A minibinder for a divalent cation tolerance protein

The target is a divalent cation tolerance protein from Thermosporothrix, or possibly one domain of it. The site spans a helical face rich in acidic residues, along with neighboring strands and loops that carry several aromatic rings. The binder has 83 residues and reaches this surface with its first two helices and the long loop between them.

Target sequence: MTEETTGKSVINVVFTTDDEQEAWLISDELLNKRLISAVHVYSFRSRYWWKGELVSAQEWKVEAKTRVELYQEVEKRIKELHHYDTPEILAYPVERIHPRYKAWVEEETRQ

Starting binder: RRVLSRQAARMLRLIVDYFSSQARKIEEAAANGEEEPSARRPGSGLDGLSAAEFLAKLREKMLYGLRSNGLTKQEAADYIRSQ

All structures and binding effects here are computed, and it would take experiments to confirm them. Every mutation is in the binder, and each mutant is compared with its parent, the best design up to that point.

Could M11E, Y18L and K61Q give the binder a tighter hold? M11 lies against the target's D28 and E29. Y18 rests on target D19, Q21, E22 and L25, hydrogen bonding to E22, while K61 hydrogen bonds to the backbone of target K79, E80 and H82. No, the predicted hold is far looser, and the mutant is dropped. No reliable bound arrangement emerges. Placing an acid beside acids, removing a broad ring and losing a positive charge could each contribute.

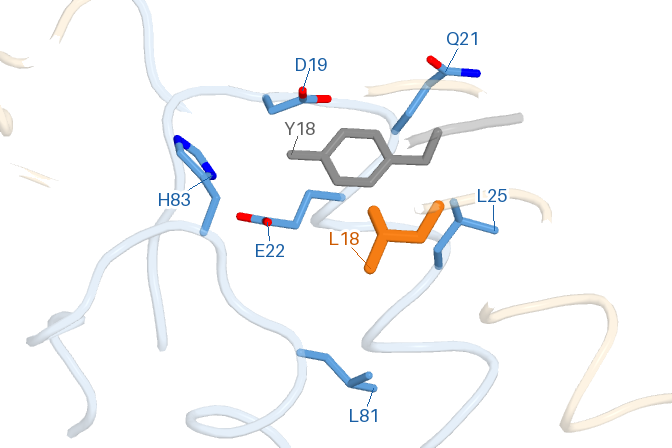
Y18L near target D19, Q21, E22 and L25, with the old side chain in gray, the new one in orange and target residues in blue. These views use one predicted model apiece and draw its polar contacts as dashes; the text counts only contacts that most of the models share.

Is N69D bad news for binding? N69, in the second helix, hydrogen bonds to the target's E29 and K33. Yes, the prediction is very bad news, and the parent stays. Aspartate forms salt bridges with target K33 and R77, but it brings a negative charge close to E29, and the binder's loop loses links to target D18, H83 and E53. Replacing a hydrogen bond donor with an acid beside E29 probably costs more than the bridges return.

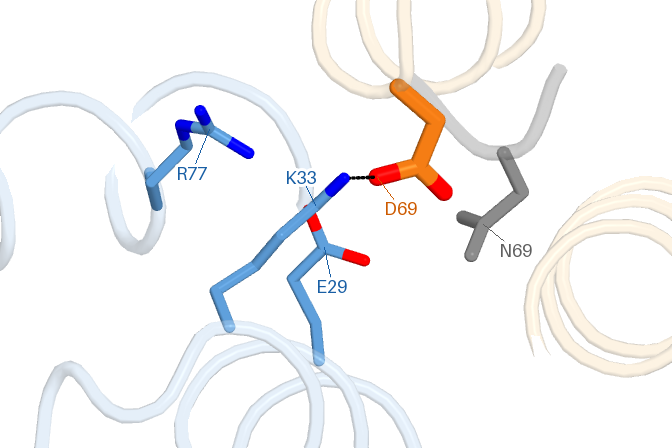
N69D with target E29, K33 and R77.

Any binding penalty from Q7R? Q7, in the first helix, only grazes the target's N32. None is predicted, and no bonus either, so the parent stays. Arginine lies against N32 but also approaches the like-charged target R34, and the two effects may cancel.

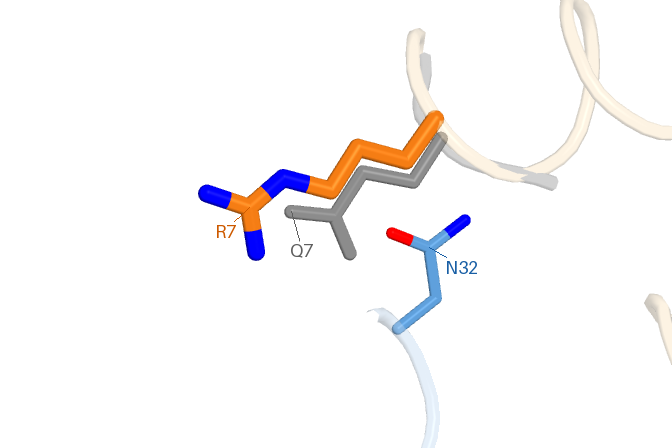
Q7R beside target N32.

Could K61Y tighten the binder's hold? K61 leans on the target's H82 and donates hydrogen bonds to the backbone where a target helix ends. No, the computed hold is far looser, and the mutant is discarded. It has no dependable placement on the target. The exposed carbonyls at a helix end suit lysine's flexible, positively charged tip, which neither tyrosine nor the earlier glutamine is likely to replace.

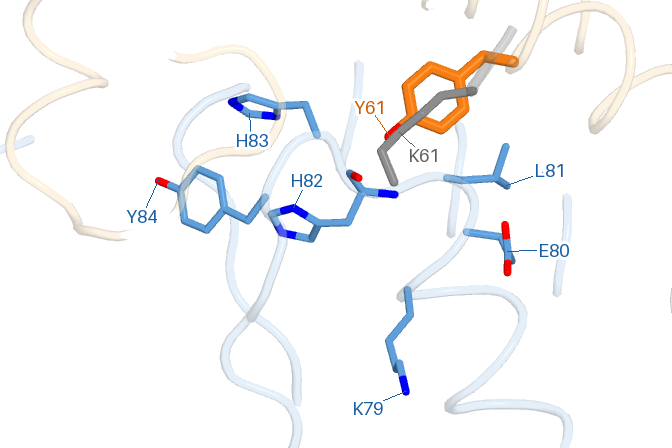
K61Y laid onto the parent's pose, with target K79, E80, L81, H82, H83 and Y84.

Does R59S spell trouble for binding? R59 sits in the second helix and makes no lasting contact with the target. No, it is predicted to be good news, and this mutant becomes the parent. Serine does not reach the target either, so the contacts leave the gain unexplained.

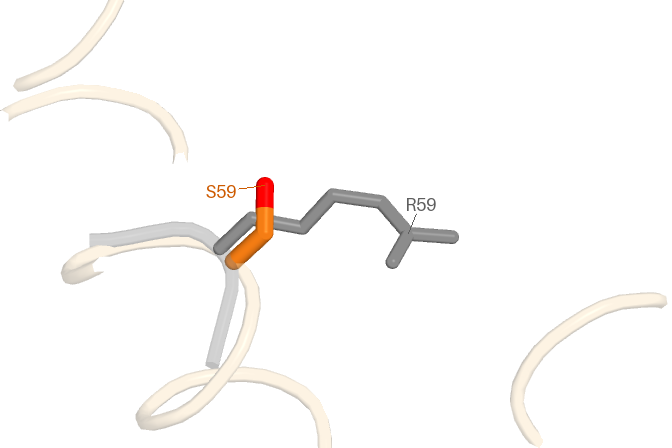
R59S, with no target residue close enough to draw.

Is there a binding penalty for L14F? L14, in the first helix, just brushes the target's L25 and D28. Yes, a penalty is predicted, and leucine stays. The ring packs against target W24 and L25, but the binder's Y18 slips off target D19 and its D47 loses a salt bridge with target K51. The extra bulk may shift the binder enough to spoil its fit elsewhere.

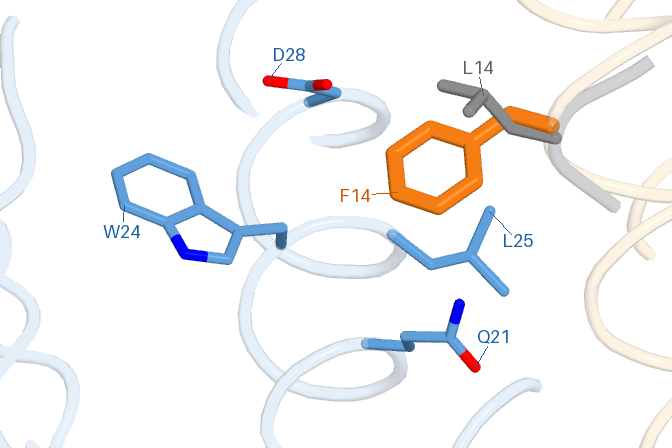
L14F with target Q21, W24, L25 and D28.

Might Q7E, A39L and Y64R together strengthen the hold? In this parent Q7 rests on the target's N32, A39 skims W50, and Y64 lies across E80 and L81. No, the modelled hold is much weaker, and none is kept. E7 and L39 find no stable partners, and R64 hardly reaches E80. Losing the ring's packing is a plausible cause, though it cannot be separated from the other changes.

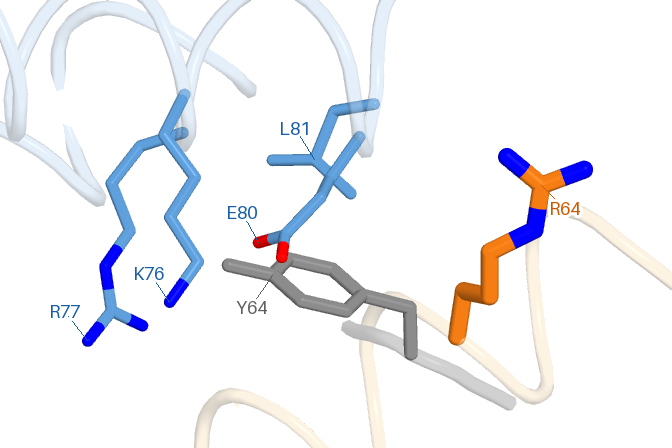
Y64R with target K76, R77, E80 and L81.

Is Y18F bad news for the binder? Y18 covers the target's D19, Q21, E22 and L25, and its hydroxyl bonds to E22. No, the predicted effect is neither good nor bad, and the parent is unchanged. Phenylalanine gives up the hydrogen bond, keeps the packing and also meets target H83. The ring seems to matter more than the hydroxyl.

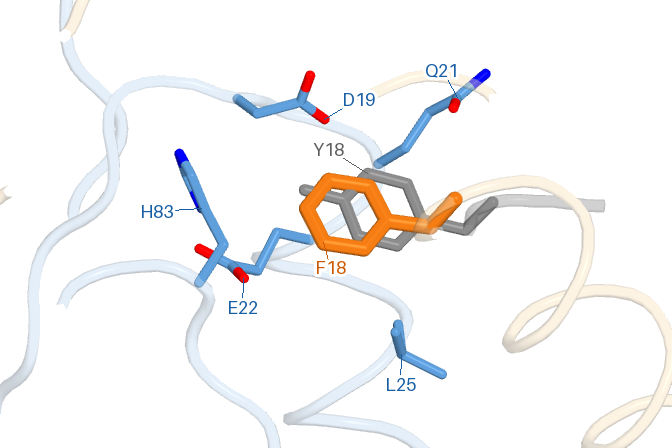
Y18F with target D19, Q21, E22, L25 and H83.

Any penalty from combining Y18F with D47E and K73E? Y18 sits as just described, D47 in the loop touches the target's W50 and pairs with K51, and K73 in the third helix has no regular target partner. None; a bonus is predicted, and all three pass into the new parent. F18 again reaches H83, E47 rests on W50 without the K51 bridge in this model, and E73 stays clear of the target. The binder's L14 now settles against target W24, L25 and D28. Since Y18F alone was neutral, the gain probably involves the other mutations, though neither can be singled out.

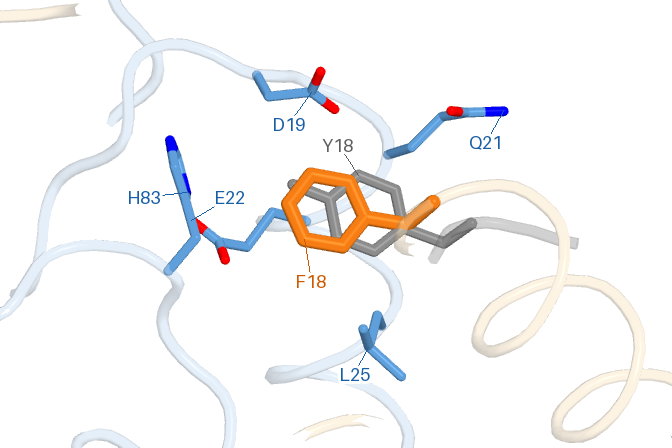
Y18F in the combined mutant, with target D19, Q21, E22, L25 and H83.

Could F19I, Q22F and N69R give a firmer grip? F19 packs against the target's L25, Q22 lightly touches D19 and H83, and N69 hydrogen bonds to E29. No, the predicted grip is far weaker, and the parent stands. The mutant yields no convincing complex. Smaller packing at 19, a greasy ring near an acid at 22 and a long cation near target K33 at 69 are all possible culprits.

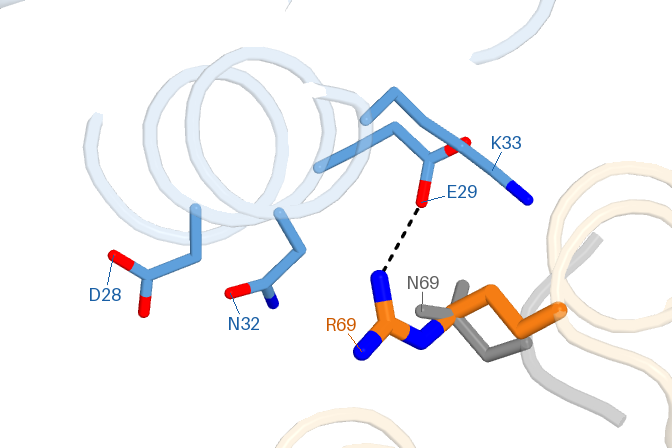
N69R with target D28, E29, N32 and K33.

Would S44L, K57Q and L58E be bad news? S44 tucks against the target's Y84 and makes backbone hydrogen bonds with D85 and T86. K57 forms a salt bridge with D85, and L58 grazes H83. Yes, the computed result is very bad news, and all are dropped. No trustworthy binding position is found. Together they may crowd the backbone pairing and make the surroundings less welcoming to the acidic D85.

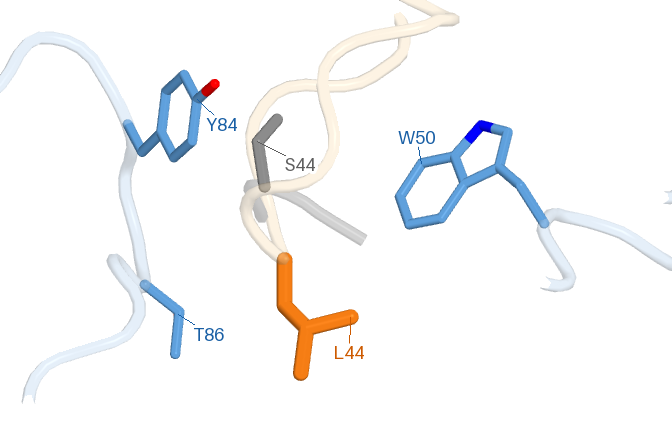
S44L with target W50, Y84 and T86.

Does M62F carry a binding penalty? M62, in the second helix, has no persistent contact with the target. Neither penalty nor bonus is predicted, so methionine stays. Phenylalanine also remains off the interface, which probably explains the indifference.

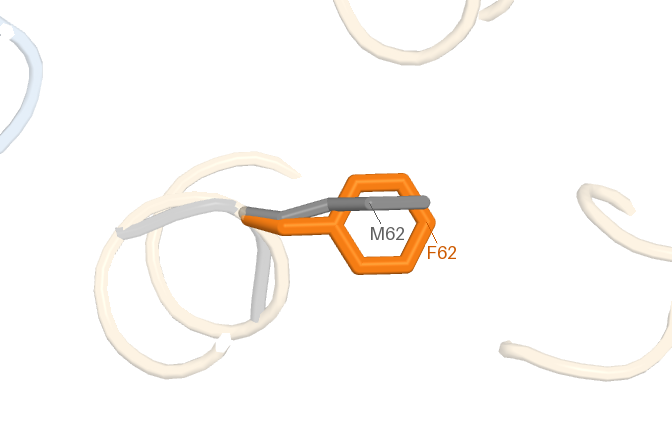
M62F, with no target residue near enough to show.

Could Q7R, E36N and L58I tighten the hold? Q7 now touches and hydrogen bonds to the target's N32, E36 in the loop has no steady partner, and L58 skims H83. Yes, a tighter hold is predicted, and this mutant becomes the parent. R7 lies against N32, while N36 and I58 make no lasting contact. The binder's R10 adds packing on target D28, though its R41 loses a bridge to target E59. Adding positive charge and removing negative charge may suit this acidic site, but Q7R alone was neutral earlier, and no single mutation can claim the gain.

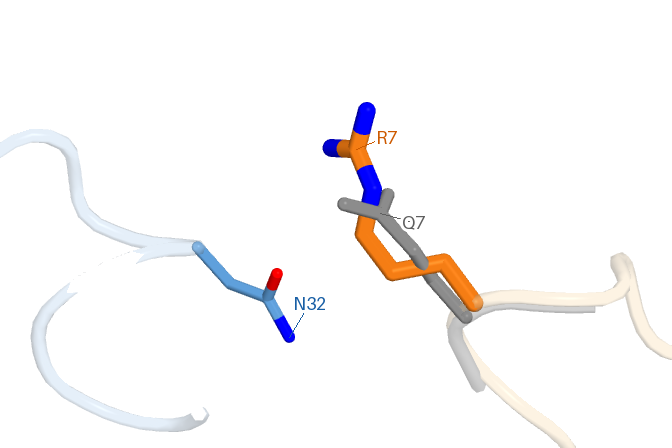
Q7R in the combined mutant, beside target N32.

Is E47L unwelcome news for binding? In the current parent, E47 forms a salt bridge with the target's K51. Yes, binding is predicted to suffer greatly, and glutamate stays. Leucine packs on target W50, and the binder's E35 takes over K51, but its L14 loses touch with target W24 and L25. Both aspartate and glutamate have served at 47, suggesting that an acid here helps seat the loop, and perhaps the whole binder.

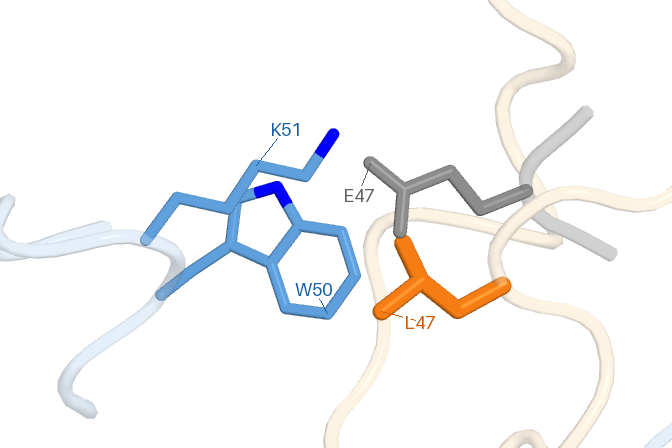
E47L with target W50 and K51.

Any binding cost from G45A? G45, in the loop, makes only glancing contact with the target's D85. Yes, a cost is predicted, and glycine is retained. The added methyl presses on D85, while the binder's S44 comes away from target Y84 and its Q22 loses a hydrogen bond to target D19. This stretch probably needs glycine's small size or backbone freedom.

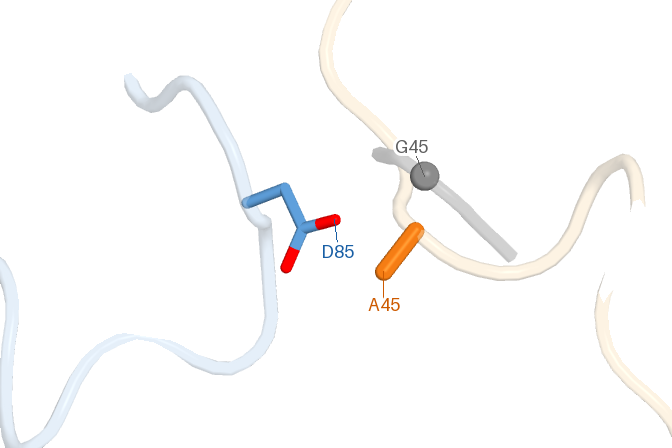
G45A beside target D85.

Might S68E give the binder a tighter hold? S68 hydrogen bonds to the target's E29 and R77 and, through its backbone, to K33. No, the predicted hold stays similar, and the parent is kept. Glutamate preserves the backbone bond and forms a salt bridge with R77, which may offset its approach to E29. Unlike N69D, it leaves the binder's N69 available for hydrogen bonding.

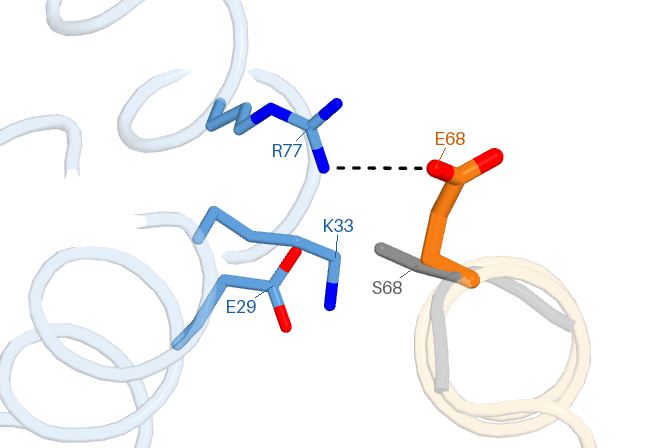
S68E with target E29, K33 and R77.

Are L14Q, Q22R and S44G bad news for binding? L14 packs against the target's W24, L25 and D28, Q22 hydrogen bonds to D19, and S44 rests on Y84 while pairing with the backbone of D85. Yes, the prediction is far worse, and the parent stays. Q14 hydrogen bonds to D28 and R22 forms salt bridges with target D18 and D19, but G44 scarcely meets the target, and the binder's R10 loses its bridge to D28. The new polar links apparently cannot make up for the lost packing and backbone pairing, though the blame cannot be divided.

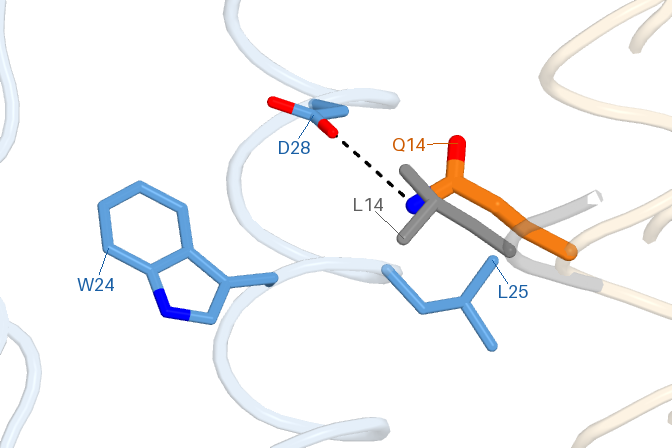
L14Q with target W24, L25 and D28.

The best design overall carries Q7R, Y18F, E36N, D47E, L58I, R59S and K73E. It is predicted to bind far better than the starting binder, and its interface is modelled with confidence.

Final binder: RRVLSRRAARMLRLIVDFFSSQARKIEEAAANGEENPSARRPGSGLEGLSAAEFLAKISEKMLYGLRSNGLTEQEAADYIRSQ

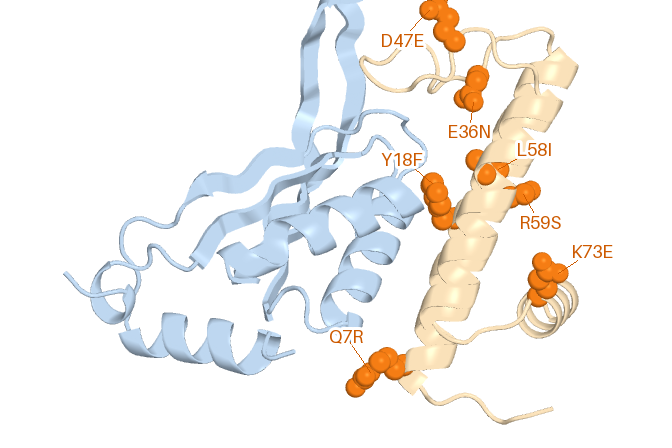
The final complex, with the target in pale blue, the binder in pale orange and side chains that differ from the start as orange spheres.

The predictions favor a first helix that covers the target's L25 and its neighbors with nonpolar side chains: M11, leucine rather than a ring at 14, I15, F19, and either tyrosine or phenylalanine at 18. Around them, the binder's R10 and K25 pair with target D28 and D19. In the loop, they favor the compact G43, S44 and G45 against target Y84 to T86, with R40 and P42 on target W50 and an acid at 47 near target K51.

On the second helix, the models favor lysine at 61 for the target's exposed backbone and a neutral amide at 69 beside target E29, with K57 meeting target D85 and Y64 lying on target L81. Positions 62 and 68 look more forgiving. The predictions argue against extra bulk at 14 or 45, a ring at 61, leucine at 47 and an acid at 69, even when the replacement makes an attractive contact of its own.